Client: One phenylalanine on my target, gluconate 2-dehydrogenase subunit 3 from Bacillaceae, lies against neighbouring helices of my 82-residue minibinder.

The target sequence is: MVTSSMSCKWPYTTQMNFMAVVDALIPSSVIMFNCGCTVQHGGLSLSIWEYLLMSLDSLPVPLTEETSQLLDLSAFYLYKKRYPLSFFIYHTHTSKALFSTLSRKDRLRAIELLENLKVPLDILPVPYKNNPSLLQIMIDSLYQLTFFGYYSEWYGYGETRLNSPAFRYLRTYPVSWTYTGYPGPSFGYRDFRGFLLKMEDLKQE

The starting binder is: SKEERRELVKEVIEVVENNPEAEDLIAKLKERIKESKDAGNQEKAVGYSLLLFMVKNEAAGGKLKELQPLFVAWNKDWLARN

Structure prediction before any mutation:
């Protein structure tokens, strides 16, 4: 259960939303072979959601809560499109962790609404309010942070990963460095596959 | 705008390509963050700050030289598609 490994450093609902992002971008997979199967770890297993939260906390003005609200608002508008007549009975735009209730595909669709500016910009939390450039930069950054965190030494630091860089010690070999093939469905499938192949070439040096 | 995003991506590629050593890249990113904040350009300040986070983590682990070409390739591919 993913919730049993959550830090006390951030609100529970904020962590659920960032876990949901990472899970949609790099889901776990099962590799079948002759004598059984094995699990190829996704981003949740490698604690990549903490990498995202640490990065947003590192900003001069931290954006963890505002970005979590942004994700919930994207989920609100996706649900609104799906259930227009009964929507207000079941959901509000202020419901925390609403984004995390979406399926993996719907999480990607909700993020696409943000990326394509398909939500009202005047109701977004500051600093995203009426700032499409910052919104789109953050969406691109969530992708980059997720993938670079996944292929970095992040997981290998174990419990020391939340310390400052000088006090991080590599405890285990990052399992992602051994993977070949695709981590699962995501935006830009062909482009993502090309990126992963380049990372595998670098691992062989 | 899309044009503003393209310009920022080009600037980011330039900064990474022109500063292959970690200490130089970190110093350059800090300089760009300060310039962006002084100019009131929140978008660039956030973008460079998140890149600085990634660089500091990879430099601490000794993997920056291995990841810099992939970072550049990722952003060049984005430019080609957009």
């Amino acid at each position: 259960m993913v919730t049993s490994s959550m830090s006390c450093k951030w609100p529970y609902t904020t962590q659920m939303n960032f876990m949901a992002v990472v899970d949609a971008l790099i889901p776990s997979s099962v590799i079948m072979f002759n004598c059984g199967c094995t699990v190829q770890h996704g981003g949740l297993s490698l604690s990549i959601w903490e990498y995202l939260l640490m990065s947003l906390d590192s900003l001069p003005v931290p954006l963890t809560e505002e970005t979590s609200q942004l994700l919930d608002l994207s989920a609100f508008y996706l649900y609104k499109k799906r259930y227009p007549l009964s929507f207000f009975i079941y959901h509000t735009h202020t419901s925390k962790a609403l984004f995390s209730t979406l399926s993996r595909k719907d999480r990607l669709r909700a993020i696409e609404l943000l990326e394509n500016l398909k939500v009202p910009l005047d109701i977004l939390p500051v600093p995203y309010k009426n700032n499409p450039s910052l919104l789109q930069i953050m969406i691109d950054s969530l992708y980059q942070l997720t993938f670079f965190g996944y292929y970095s030494e992040w997981y290998g630091y174990g419990e020391t990963r939340l310390n400052s860089p000088a006090f991080r010690y590599l405890r285990t070999y990052p399992v992602s460095w051994t993977y070949t093939g695709y981590p699962g469905p995501s935006f830009g499938y062909r482009d993502f596959r090309g990126f992963l192949l380049k990372m595998e070439d670098l691992k062989q040096e | 705008s899309k044009e503003e995003r393209r310009e920022l991506v080009k600037e980011v590629i330039e900064v990474v390509e022109n500063n292959p050593e970690a200490e130089d890249l970190i110093a350059k990113l800090k300089e760009r963050i300060k310039e962006s904040k002084d100019a009131g350009n929140q978008e660039k300040a956030v973008g460079y700050s998140l890149l600085l986070f990634m660089v500091k983590n990879e430099a601490a682990g000794g993997k920056l030289k291995e990841l810099q070409p992939l970072f550049v390739a990722w952003n060049k591919d984005w430019l080609a598609r957009n």

Consultant: That is target Phe148, which meets binder helices 3 and 4. Every structure and effect here is computed, and none is confirmed by experiment. Each mutant is built on and compared with the template, meaning the best design so far.

Client: After L50S, how well does this binder bind?

Consultant: Far less well, the prediction says. Binder Leu50, in helix 3, nestles among target Ser55, Leu59, Met138 and Leu145. With serine, no reliable binding arrangement emerges. A small polar side chain presumably leaves this largely greasy pocket unfilled.

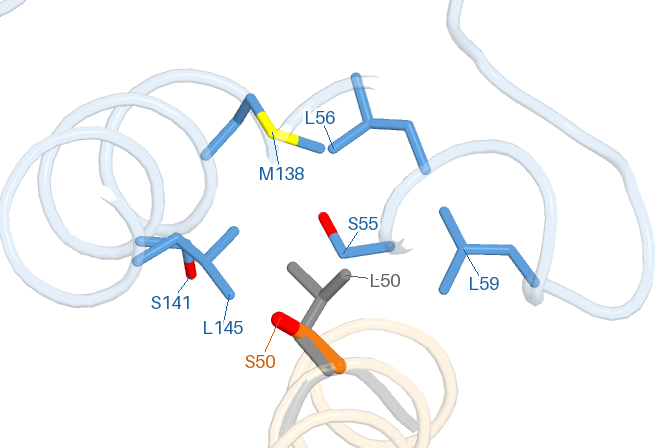
L50S overlaid on the template's pose near target Leu59, Met138 and Leu145, with the old side chain gray, the new one orange and target residues blue. Here and below, any dashes link polar atoms that lie close in one sampled model; some don't hold up in repeat predictions, and the text doesn't count them.

Client: I only have budget for mutants that improve binding. Does N57Y qualify?

Consultant: It doesn't; predicted binding drops sharply. Binder Asn57, further along helix 3, hydrogen-bonds to target Arg168. The mutant cannot be placed with confidence, so I can only infer that a bulky, rigid ring suits this polar contact poorly.

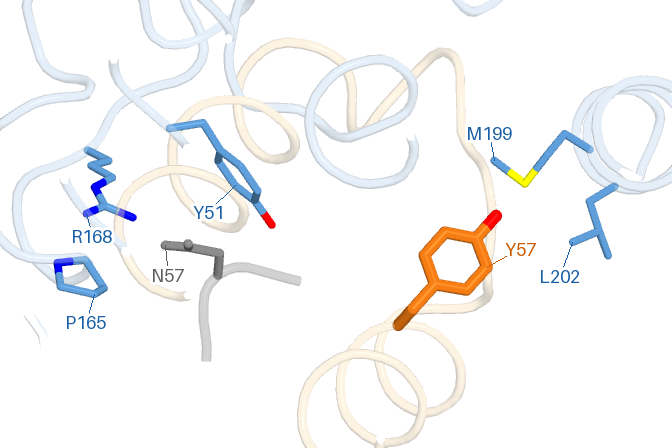
N57Y overlaid on the template's pose, beside target Tyr51, Pro165 and Arg168.

Client: How does F53Y affect the thermodynamic favourability of binding?

Consultant: It is predicted to fall steeply. Binder Phe53, in helix 3, rests against target Tyr51, Met54 and Ser55, whereas the tyrosine version has no dependable pose. Only a hydroxyl is added, which may lack room or a hydrogen-bond partner.

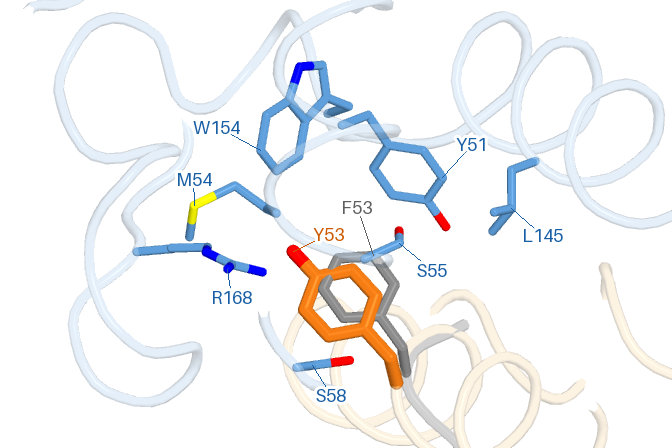
F53Y among target Tyr51, Met54, Ser55 and Ser58.

Client: How well does K37I+L70V bind?

Consultant: Much less well than the template, as modelled. Binder Lys37, in helix 2, touches target Pro60, while binder Leu70, in helix 4, only grazes target Phe148 and Phe195. The mutant's placement is uncertain. Those modest contacts don't explain such a loss, and neither edit can be blamed alone.

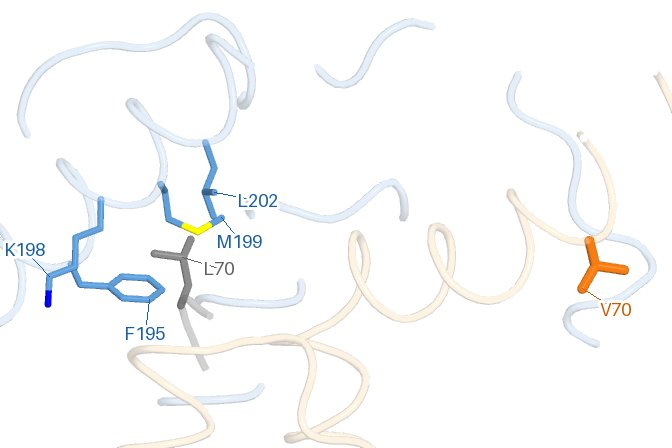
L70V overlaid on the template's pose, near target Phe195, Lys198 and Met199.

Client: Does E23K+K63N earn a place in my budget?

Consultant: No; expected binding goes far down. Binder Glu23, in helix 2, has no lasting target contact, but binder Lys63, in helix 4, lies against target Glu153 and Trp177. No convincing complex forms in the prediction. Losing a positive charge beside that glutamate could matter, though the charge reversal in helix 2 may contribute.

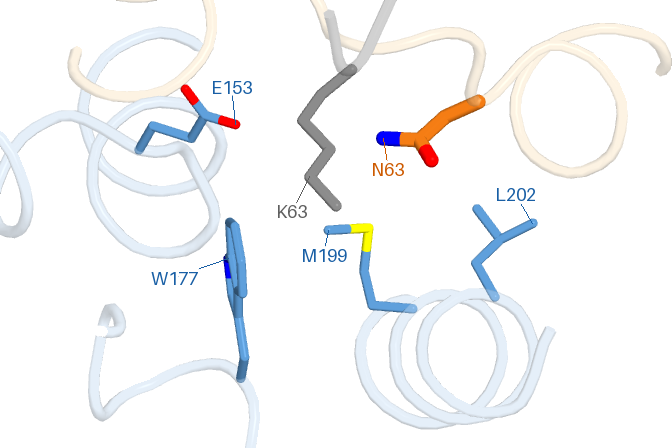
K63N overlaid on the template's pose, near target Glu153 and Trp177.

Client: What does K37T+E43A do to the favourability of binding?

Consultant: It goes up in the prediction, so this mutant becomes the template. Binder Thr37 gives up the contact with target Pro60. In helix 3, binder Glu43 hydrogen-bonds to target Asn131 and touches Ser133, Leu134 and Ile137; alanine keeps only Ser133 and Leu134. Binder Leu50 also gains target Leu56. Removing a charge from beside hydrophobic residues may help, but the edits' contributions can't be separated.

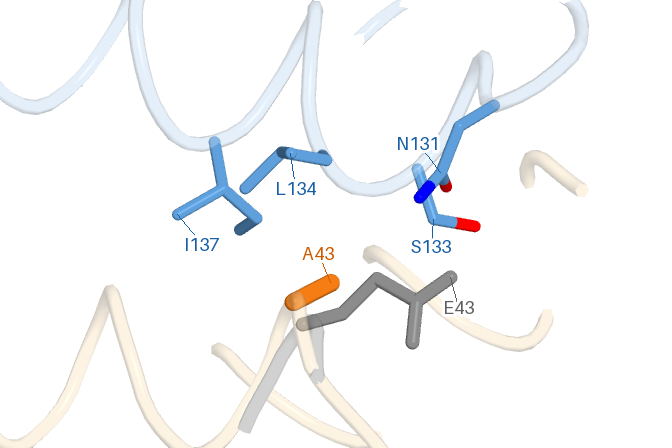
E43A beside target Asn131, Ser133, Leu134 and Ile137.

Client: How well does the binder hold on after E58Q?

Consultant: About as well as before, by prediction, so the template stays. Binder Glu58, in helix 3, hydrogen-bonds to target Ser152 but sits near the like charge of target Glu153. Glutamine merely brushes those residues and target Tyr51. Relief from repulsion may offset the lost bond.

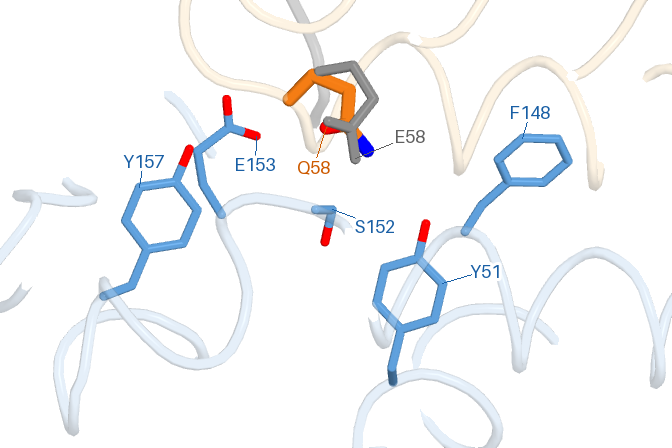
E58Q near target Tyr51, Ser152 and Glu153.

Client: Would A43L qualify for funding?

Consultant: It wouldn't; predicted binding is flat, and alanine stays. Leucine keeps target Ser133 and Leu134 and adds Ile137. Binder Arg5 gains contact with target Ser133 and a hydrogen bond to Gln136, and binder Ser49 reaches target Leu59. However, binder Leu50 loses target Leu56 and Met138, so the changes plausibly cancel.

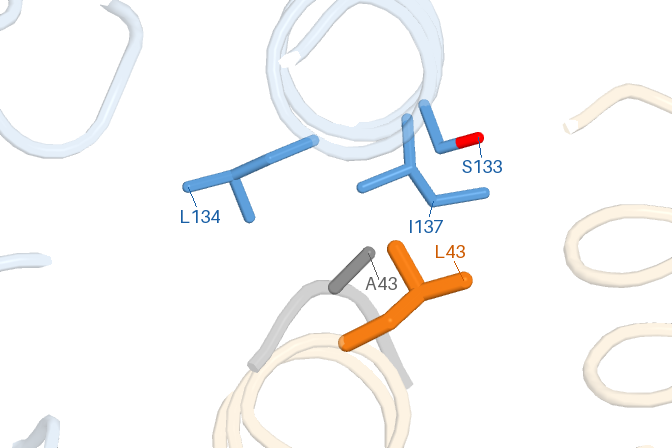
A43L beside target Ser133, Leu134 and Ile137.

Client: Is binding more or less favourable with M54Q?

Consultant: It is computed to be about the same, so methionine stays. Binder Met54, in helix 3, leans on target Leu145 and Phe148. Glutamine keeps Leu145 and trades Phe148 for packing and a hydrogen bond with target Gln144. Meanwhile, binder Leu70 gains target Met199, and binder Glu58 loses its bond to target Ser152. This spot seems to accept either greasy or polar contacts.

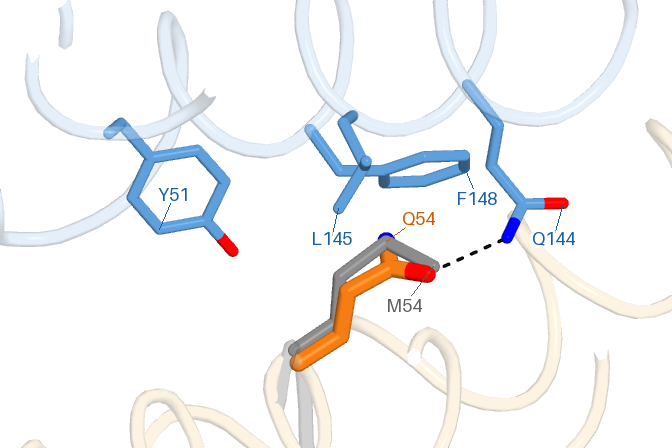
M54Q near target Gln144, Leu145 and Phe148.

Client: After L50W, how well does it bind?

Consultant: It is expected to bind far more weakly. Binder Leu50 fits among target Ser55, Leu56, Leu59, Met138 and Leu145, and tryptophan yields no trustworthy pose. Taken with the serine mutant, this suggests a pocket that needs filling but has limited room.

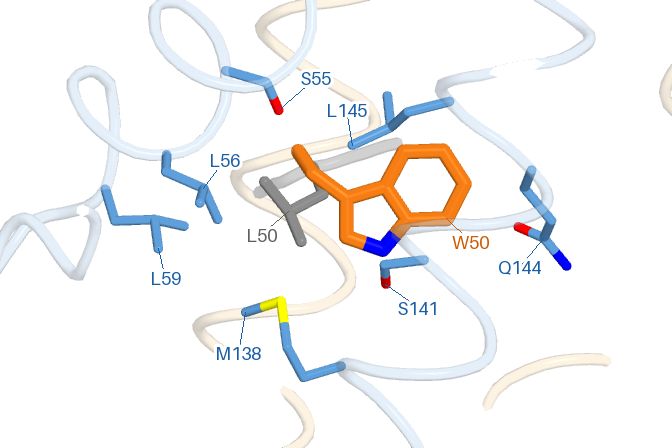
L50W among target Ser55, Leu56, Leu59, Met138 and Leu145.

Client: Does F53L meet my spending rule?

Consultant: It doesn't; modelled binding falls a long way. Binder Phe53 covers target Tyr51, Met54 and Ser55, and with leucine the binder's position becomes unclear. Hydrophobicity alone apparently cannot replace the ring's flat shape.

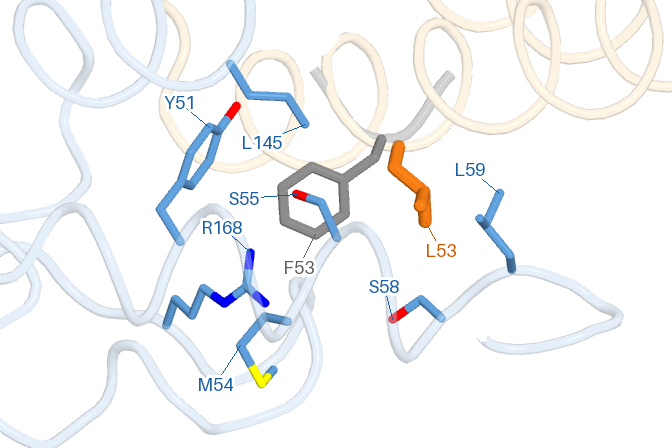
F53L near target Tyr51, Met54 and Ser55.

Client: How does favourability respond to V46W+W74F?

Consultant: It goes down in the prediction. Binder Val46, in helix 3, touches target Leu59 and Leu134; tryptophan adds target Pro60, Val61, Leu63 and Pro127. Binder Trp74, in helix 4, meets target Gln144 and Phe147; phenylalanine keeps only Gln144. Binder Gln42 also swaps target Pro127 for a hydrogen bond to Asn131. Broader contact doesn't guarantee a better fit, and either edit could be responsible.

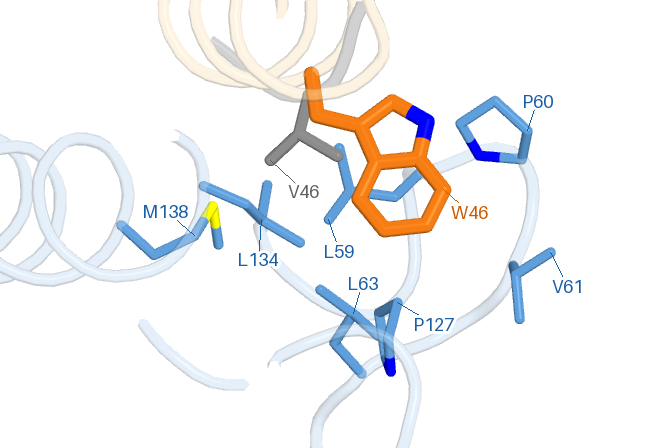
V46W near target Leu59, Pro60, Leu63, Pro127 and Leu134.

Client: How well does the F53V mutant bind?

Consultant: Less well than the template, according to the prediction. Valine touches target Ser55 and Ser58 but loses Tyr51 and Met54, and binder Leu50 loses target Ser55, Leu56 and Leu145. The ring may therefore help seat its neighbour. The contacts don't explain why valine costs less than leucine.

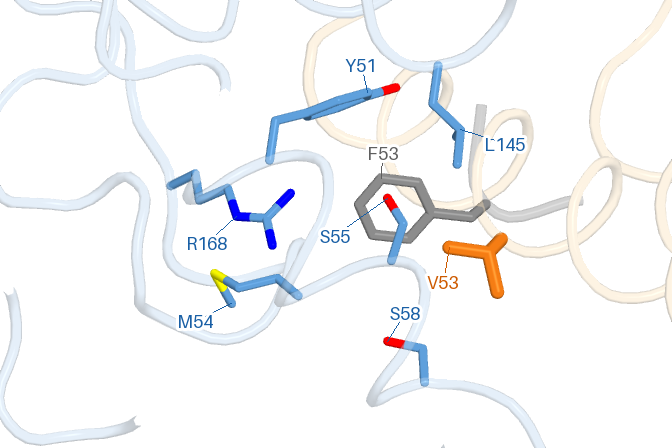
F53V near target Tyr51, Met54, Ser55 and Ser58.

Client: Can I justify paying for L50E+L67F?

Consultant: No; predicted binding drops heavily. Binder Leu50 sits in the pocket lined by target Leu56, Leu59, Met138 and Leu145, and binder Leu67, in helix 4, touches target Phe148. The mutant finds no well-defined position. Burying a charge among greasy side chains is a likely cause, although the larger ring at 67 may share the blame.

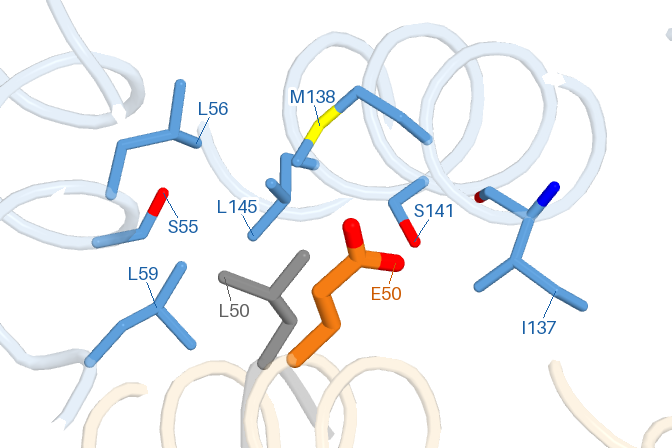
L50E overlaid on the template's pose, among target Leu56, Leu59, Met138 and Leu145.

Client: How is the favourability of binding affected by L8F?

Consultant: It is predicted to rise greatly, and this mutant becomes the template. In helix 1, binder Phe8 rests on target Ile137, just as leucine does. The new contacts lie elsewhere: binder Glu4 packs against target Ser133, binder Arg5 against target Glu115, and binder Val46 against target Leu63. The larger side chain may settle this end of the binder more snugly.

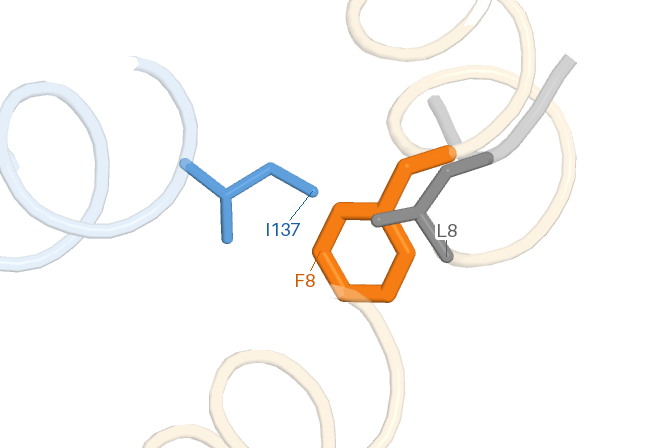
L8F beside target Ile137.

Client: After N57Q, how well does the binder bind?

Consultant: Better than before, as modelled, so the edit joins the template. Binder Asn57 hydrogen-bonds to target Arg168 and has a backbone hydrogen bond with target Tyr157. Glutamine keeps the Arg168 bond, loses Tyr157 and leans on target Tyr51, which also gains a hydrogen bond from binder Glu58. A slightly longer, flexible amide may offer extra reach without tyrosine's bulk.

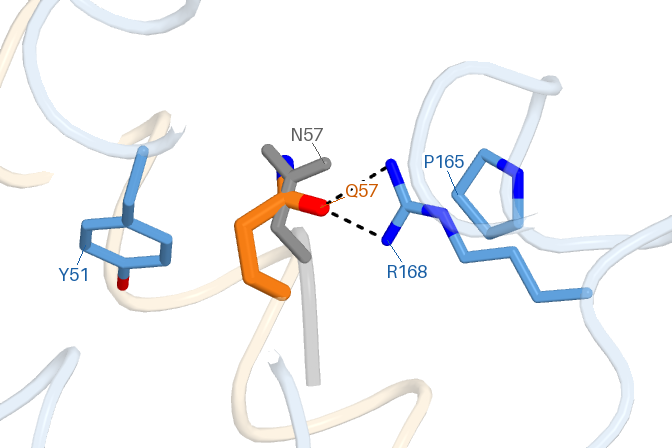
N57Q near target Tyr51, Pro165 and Arg168.

Client: Which design ranks highest overall?

Consultant: The one carrying L8F+K37T+E43A+N57Q. It is predicted to bind far better than the start, with a confidently modelled interface.

Its sequence is: SKEERREFVKEVIEVVENNPEAEDLIAKLKERIKESTDAGNQAKAVGYSLLLFMVKQEAAGGKLKELQPLFVAWNKDWLARN

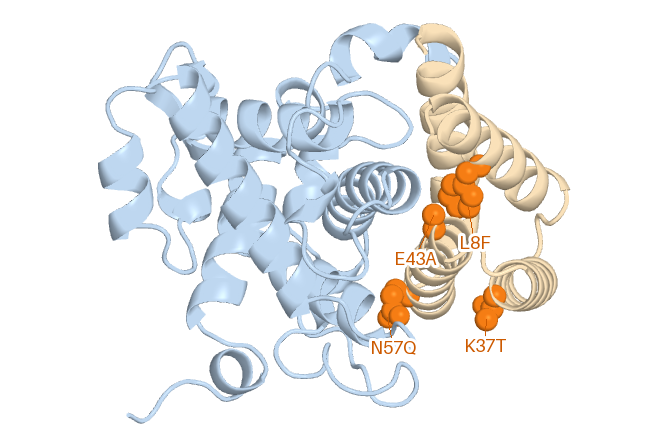
The final complex, with the target pale blue, the binder pale orange and the side chains changed by L8F+K37T+E43A+N57Q as orange spheres.

Client: What does this target want from a binder?

Consultant: The predictions favour a closely fitted hydrophobic centre on helix 3. Binder position 50 prefers leucine for the pocket around target Leu59, Met138 and Leu145, and position 53 prefers phenylalanine against target Tyr51 and Met54. They also favour phenylalanine at binder position 8, on target Ile137, and an amide at 57, preferably glutamine, bonding to target Arg168. Binder positions 43, 54 and 58 look more forgiving: alanine or leucine serves at 43, and glutamine is tolerated at the other two.

The predictions argue against small polar or oversized side chains at binder position 50, against tyrosine, leucine or valine at 53, and against tyrosine at 57. Avoiding a charge at 50 and keeping binder Val46, Lys63 and Trp74 also look prudent, though that evidence comes only from paired edits.